Designing an antibody against a DUF1707 protein

The target is a DUF1707 domain-containing protein from Candidatus Nealsonbacteria, possibly just one domain of it. The site spans helices and loops, mixing charged and hydrophobic side chains.

Target sequence: MSNLSDAELRQRIKQLEAQGKTGVTDPELDALNRAQTDRLSDEEILSLIKSRPSQGKPIGKLAAAARARNLSF

Starting antibody Fv: VH: EVKLVESGPELKKPGETVKISCKASGFVFTSQEMNWVKQAPGKGLKWMGWIYIGTGKPTYADDFKGRFAFSLETSASTAYLQINNLKNEDTATYFCARDDPEYDGLLYWGQGTTLTVSS VL: DIVMTQAPATLSVTPGDRVSLSCRASQSVSTLLYWYQQKSHESPRLLLKYISLPESGIPSRFSGSGSGSDFTLTINSVEPEDVGMYYCQNQQSIPWTFGGGTKLEIK

HC and LC mark the antibody's heavy and light chains, and numbering is sequential along each chain. All structures and binding effects here are computed, with none measured experimentally.

Problem 1. The starting design has no reliable pose to read contacts from. What follows from HC Tyr108→Val with LC Thr31→Tyr and Trp96→Gln?

Solution. This candidate is a poorer predicted binder and is dropped. Its placement remains uncertain, so contacts offer no explanation.

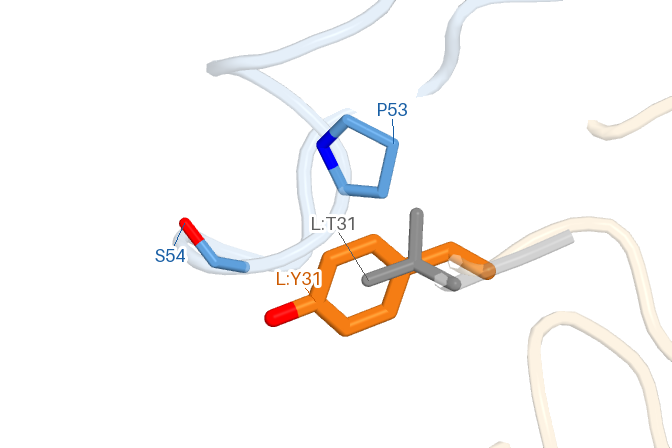
LC Thr31→Tyr near target Pro53 and Ser54, with the old side chain gray, the new orange and target residues blue. These views use one predicted model apiece and draw its polar contacts as dashes; a bond that most other predictions lack is treated as absent in the text.

Problem 2. Again from the start, what does HC Tyr52→Asn in CDR-H2 do?

Solution. The modelled interface improves, making this the best design so far. HC Asn52 has no consistent target contact, so the benefit may come from removing an obstructive ring.

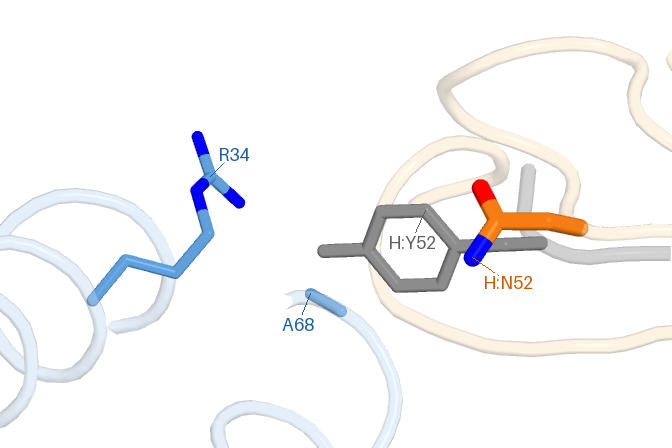
HC Tyr52→Asn near target Arg34 and Ala68.

Problem 3. HC Ser31 grazes target Asp30 and Arg34. LC Tyr50 rests against target Pro53 and Ile59, hydrogen-bonding to the latter's backbone. How do HC Ser31→Leu and LC Tyr50→Gly fare?

Solution. They are predicted to be severely damaging, and no reliable pose remains. Either crowding by leucine or loss of the ring could contribute.

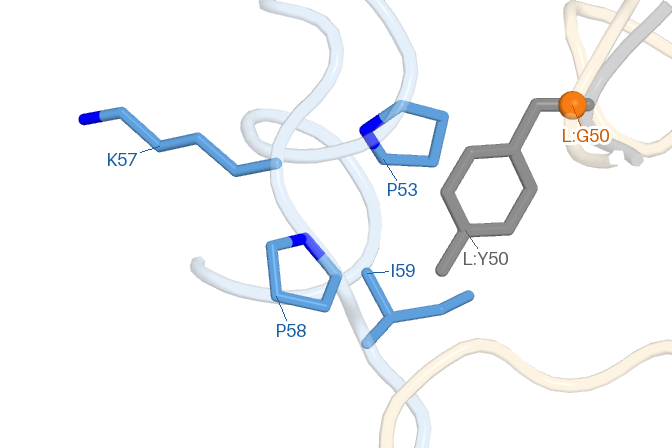
LC Tyr50→Gly near target Pro53, Lys57, Pro58 and Ile59.

Problem 4. HC Gly26 brushes target Val24 and Thr25, and LC Leu53 brushes target Gly56. What about HC Gly26→Asn with LC Leu53→Asp?

Solution. The modelled interface deteriorates sharply and loses definition. Such faint contacts hardly explain this, though glycine's backbone freedom or the added charge may matter.

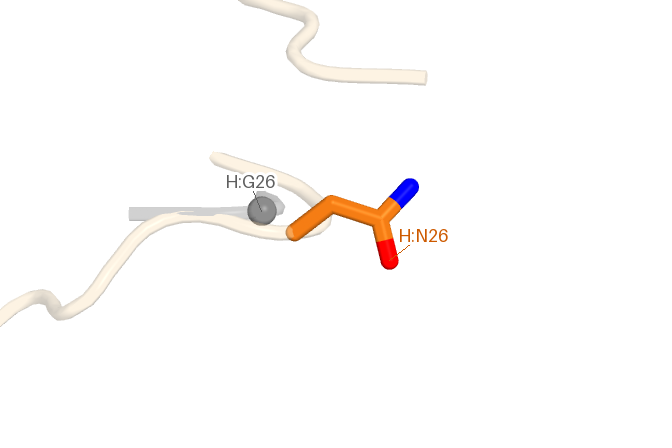
HC Gly26→Asn, with no target residue close enough to draw.

Problem 5. HC Tyr103 lies against target Pro58. What happens when HC Tyr103→Leu joins HC Ser31→Ala and LC Tyr50→Phe?

Solution. The result is a poorer predicted binder without a settled pose. Three hydroxyls and a ring disappear together, so the cause cannot be isolated.

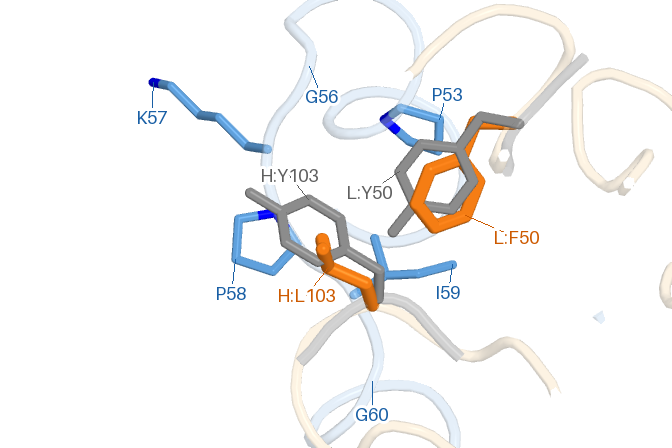
LC Tyr50→Phe and HC Tyr103→Leu near target Pro53 and Gly56 through Gly60.

Problem 6. What does HC Ser31→Ile do alone, beside target Asp30 and Arg34?

Solution. It is predicted to be damaging, leaving the pose uncertain. A bulky hydrophobic group probably suits these charged neighbours poorly. The best design so far still carries only HC Tyr52→Asn.

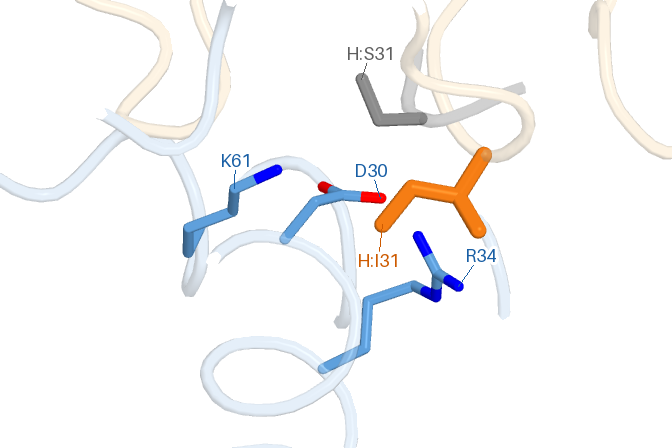
HC Ser31→Ile, laid onto the earlier design's pose, near target Asp30, Arg34 and Lys61.

Problem 7. HC Phe27 sits against target Val24, while HC Asp99 just reaches target Arg67. What comes of HC Phe27→Ile and Asp99→Asn?

Solution. This is a much better predicted binder, and both substitutions are kept. Their contacts persist, while LC Thr31 gains packing with target Pro53, and LC Gln92 with target Phe73. These distant gains suggest that the antibody settles differently, through either substitution or both.

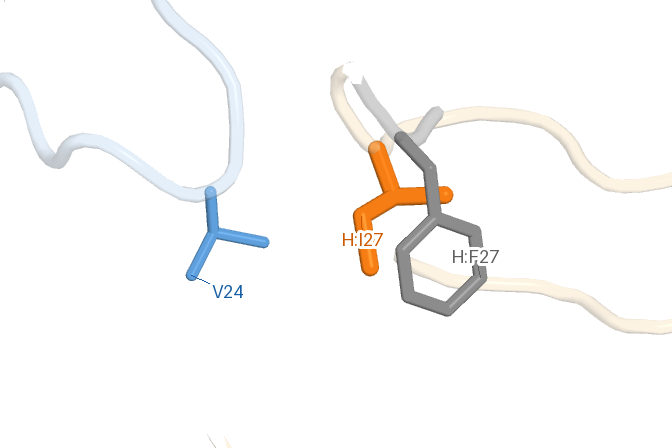
HC Phe27→Ile near target Val24.

Problem 8. HC Val28 nestles against target Val24 through Pro27 and Asp30, with a backbone hydrogen bond to Val24. HC Tyr103 covers target Lys57 and Pro58 and hydrogen-bonds to Gly56's backbone. How do HC Val28→Gly and Tyr103→Asp fare?

Solution. The modelled interface deteriorates greatly, with no dependable pose. Both substitutions remove packing surface, plausibly loosening the hold on two target loops.

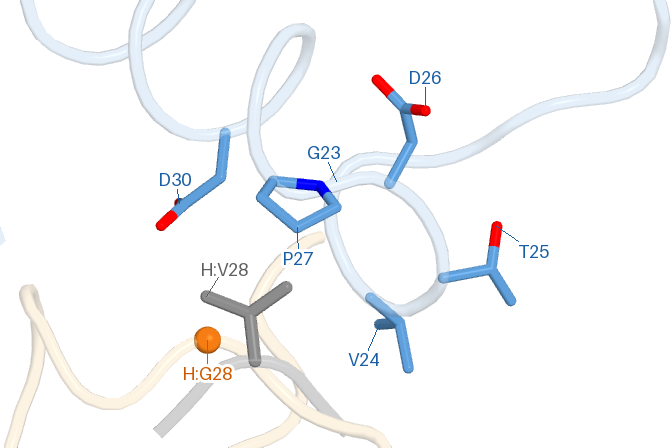
HC Val28→Gly near target Gly23 through Pro27 and Asp30.

Problem 9. LC Leu32 contacts target Pro53, Ile59 and Phe73, while LC Ile94 has no regular partner. What about LC Leu32→Arg and Ile94→Thr with HC Tyr103→Trp?

Solution. The set is predicted to be tolerated but is not adopted. Tryptophan preserves the packing without the hydrogen bond, LC Arg32 retains target Phe73 but approaches the like-charged Arg67, and LC Thr94 stays unengaged. Also lost are HC Ser31's hydrogen bond to target Asp30, HC Asp104's salt bridge to target Arg67 and LC Thr31's packing. These losses leave the level outcome unexplained.

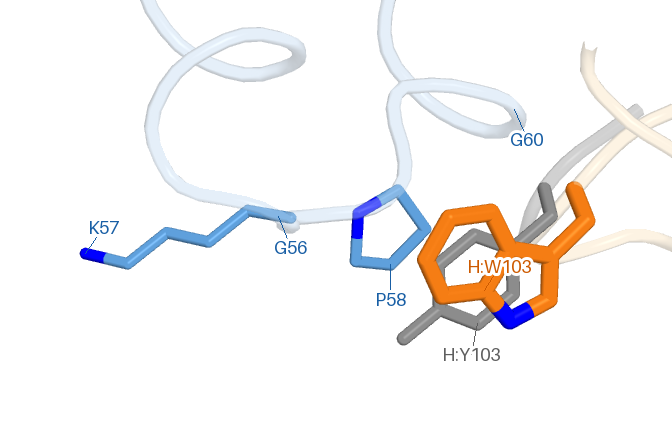
HC Tyr103→Trp near target Gly56, Lys57, Pro58 and Gly60.

Problem 10. In the best design so far, HC Ser31 hydrogen-bonds to target Asp30. What does HC Ser31→Gly do?

Solution. Predicted binding is about the same, and serine stays. Glycine only skims target Arg34, suggesting that the hydrogen bond is dispensable.

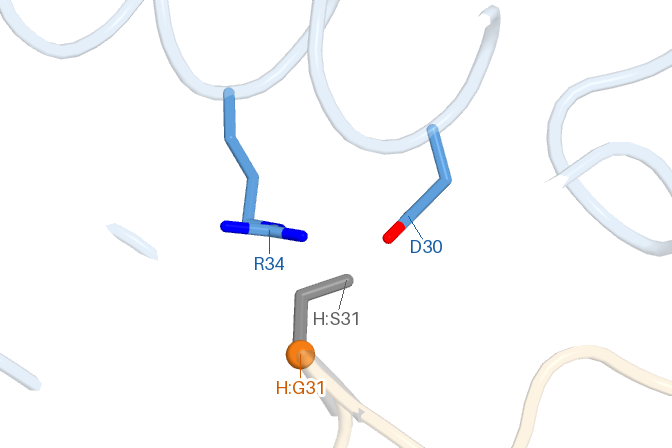
HC Ser31→Gly near target Asp30 and Arg34.

Problem 11. HC Glu33 forms a salt bridge with target Arg67, and HC Glu102 makes backbone hydrogen bonds with target Ile59 and Gly60. LC Gln92 lies against target Phe73 and bonds to its backbone. What follows from HC Glu33→Tyr and Glu102→Leu with LC Gln92→Met?

Solution. The candidate is a far poorer predicted binder and cannot be placed reliably. Removing two acids near target Lys61 and Arg67 is a plausible cause, though no substitution is isolated.

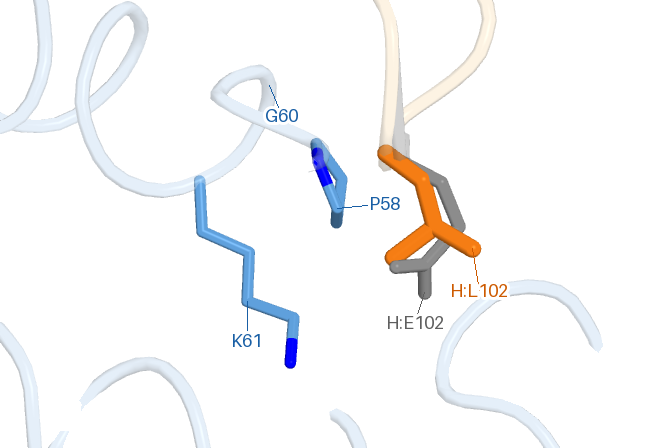
HC Glu102→Leu near target Pro58, Gly60 and Lys61.

Problem 12. How does HC Ser31→Thr fare, where serine bonds to target Asp30?

Solution. It is predicted to be tolerated and is not kept. Threonine lightly touches target Asp30 and Arg34, and HC Gln32 gains packing with target Ala64. Small or polar residues seem acceptable here, although isoleucine's result comes from an earlier design.

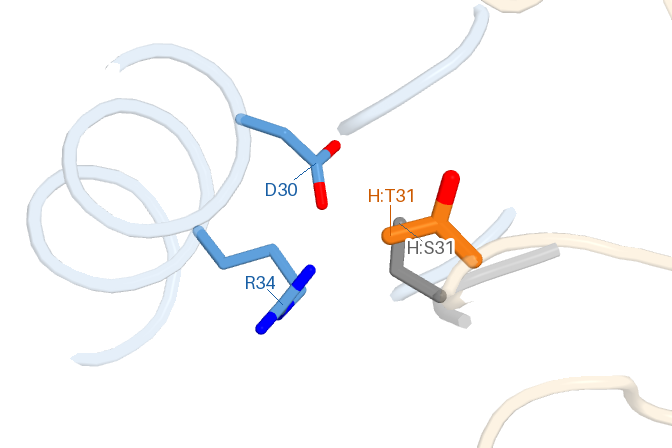
HC Ser31→Thr near target Asp30 and Arg34.

Problem 13. HC Thr30 hydrogen-bonds to target Asp30 and Arg34, and HC Lys57 grazes target Asn70. What about HC Thr30→Asn and Lys57→Ser with LC Gln92→Leu?

Solution. The modelled interface deteriorates. HC Asn30 merely brushes threonine's partners, HC Ser57 has no lasting contact, and LC Leu92 meets target Phe73 without bonding. The missing hydrogen bonds may be responsible.

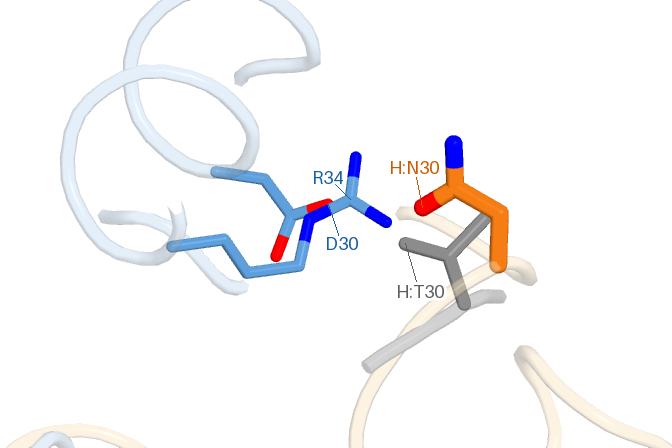
HC Thr30→Asn near target Asp30 and Arg34.

Problem 14. HC Pro101 contacts target Val24 and shares a backbone hydrogen bond with target Lys61. LC Leu32 and Tyr50 both cover target Pro53 and Ile59. How does HC Pro101→Gln fare with LC Leu32→Arg and Tyr50→Val?

Solution. The combination is predicted to be advantageous and is carried forward. HC Gln101 keeps proline's contacts, adds packing with target Gly23 and Lys61, and hydrogen-bonds to Gly23's backbone. HC Tyr108 now reaches target Val24.

Meanwhile, LC Val50 disengages, LC Arg32 keeps only target Phe73 while nearing Arg67, and LC Thr31 loses its packing. HC Glu102 loses its bond to target Ile59 and nears the like-charged Glu17, and HC Tyr103 leaves target Lys57. The gains around glutamine may outweigh these costs, but it is never tested alone.

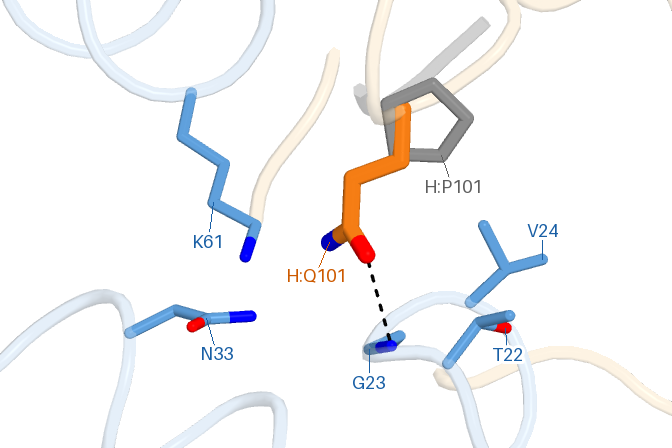
HC Pro101→Gln near target Thr22, Gly23, Val24, Asn33 and Lys61.

Problem 15. LC Thr31 now only grazes target Pro53, and LC Ile94 lacks a steady partner. What do LC Thr31→Ser and Ile94→Thr do?

Solution. They are predicted to be tolerated, without displacing the best design so far. Their contacts are unchanged, suggesting peripheral positions.

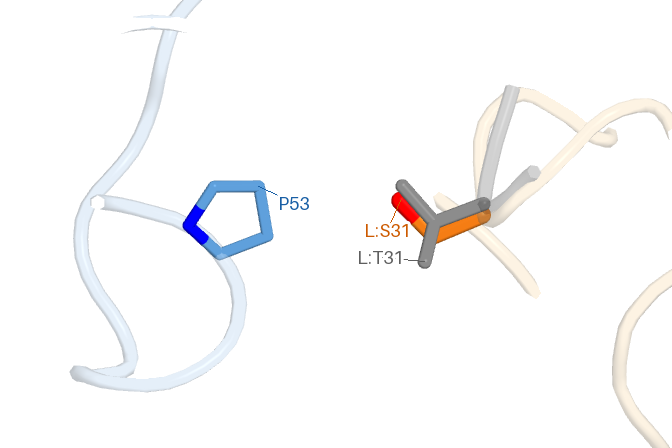
LC Thr31→Ser near target Pro53.

Problem 16. What does LC Thr31→Ser do alone?

Solution. The modelled interface holds level, and threonine stays. Serine also grazes target Pro53, so the methyl group appears to contribute little.

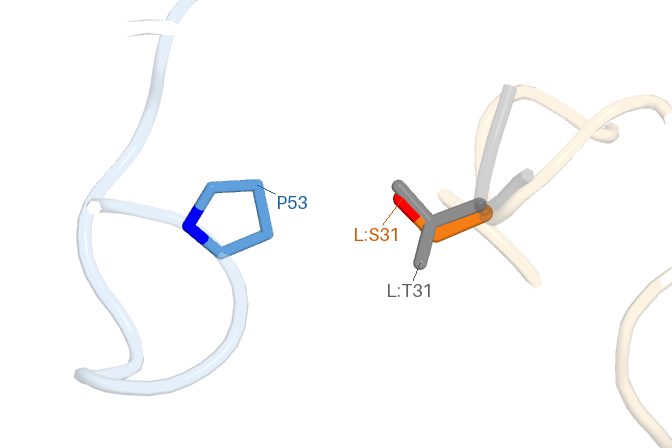
LC Thr31→Ser alone, beside target Pro53.

The best design overall is candidate 14, carrying HC Phe27→Ile, Tyr52→Asn, Asp99→Asn and Pro101→Gln with LC Leu32→Arg and Tyr50→Val. It is a far better predicted binder than the start, with moderate confidence in its modelled interface.

Final design: VH: EVKLVESGPELKKPGETVKISCKASGIVFTSQEMNWVKQAPGKGLKWMGWINIGTGKPTYADDFKGRFAFSLETSASTAYLQINNLKNEDTATYFCARNDQEYDGLLYWGQGTTLTVSS VL: DIVMTQAPATLSVTPGDRVSLSCRASQSVSTRLYWYQQKSHESPRLLLKVISLPESGIPSRFSGSGSGSDFTLTINSVEPEDVGMYYCQNQQSIPWTFGGGTKLEIK

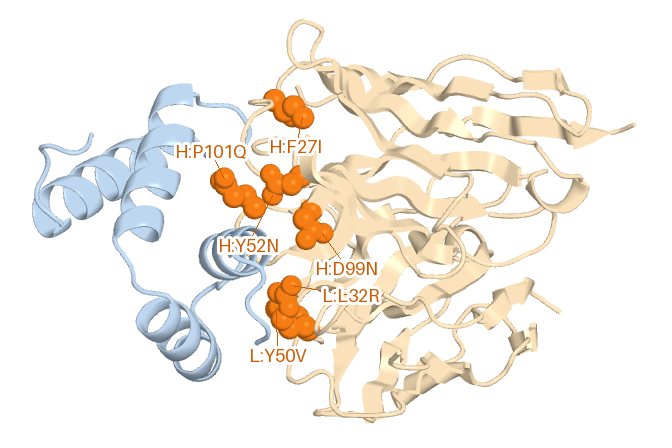
The final complex, with the target pale blue, the antibody pale orange and side chains that differ from the start as orange spheres.

The predictions favor an interface carried mainly by CDR-H1 and CDR-H3. Target Val24 takes hydrophobic packing from HC Ile27, Val28 and Tyr108, with polar HC Gln101 bonding to the adjacent backbone. Target Pro58 appears to prefer an aromatic ring at HC 103. Acids suit the basic patch: HC Glu33 and Asp104 pair with target Arg67, which HC Trp50 and LC Trp96 also contact, and HC Glu102 pairs with target Lys61.

They also favor hydrogen bonding from HC Thr30 to target Asp30 and from LC Gln92 to target Phe73, a small residue at HC 31, and asparagine over tyrosine at HC 52. They argue against bulky hydrophobic groups at HC 31 and, on evidence from combined substitutions only, against removing the acids at HC 33 and 102, stripping the packing at HC 28 and 103, or pairing HC Asn26 with LC Asp53.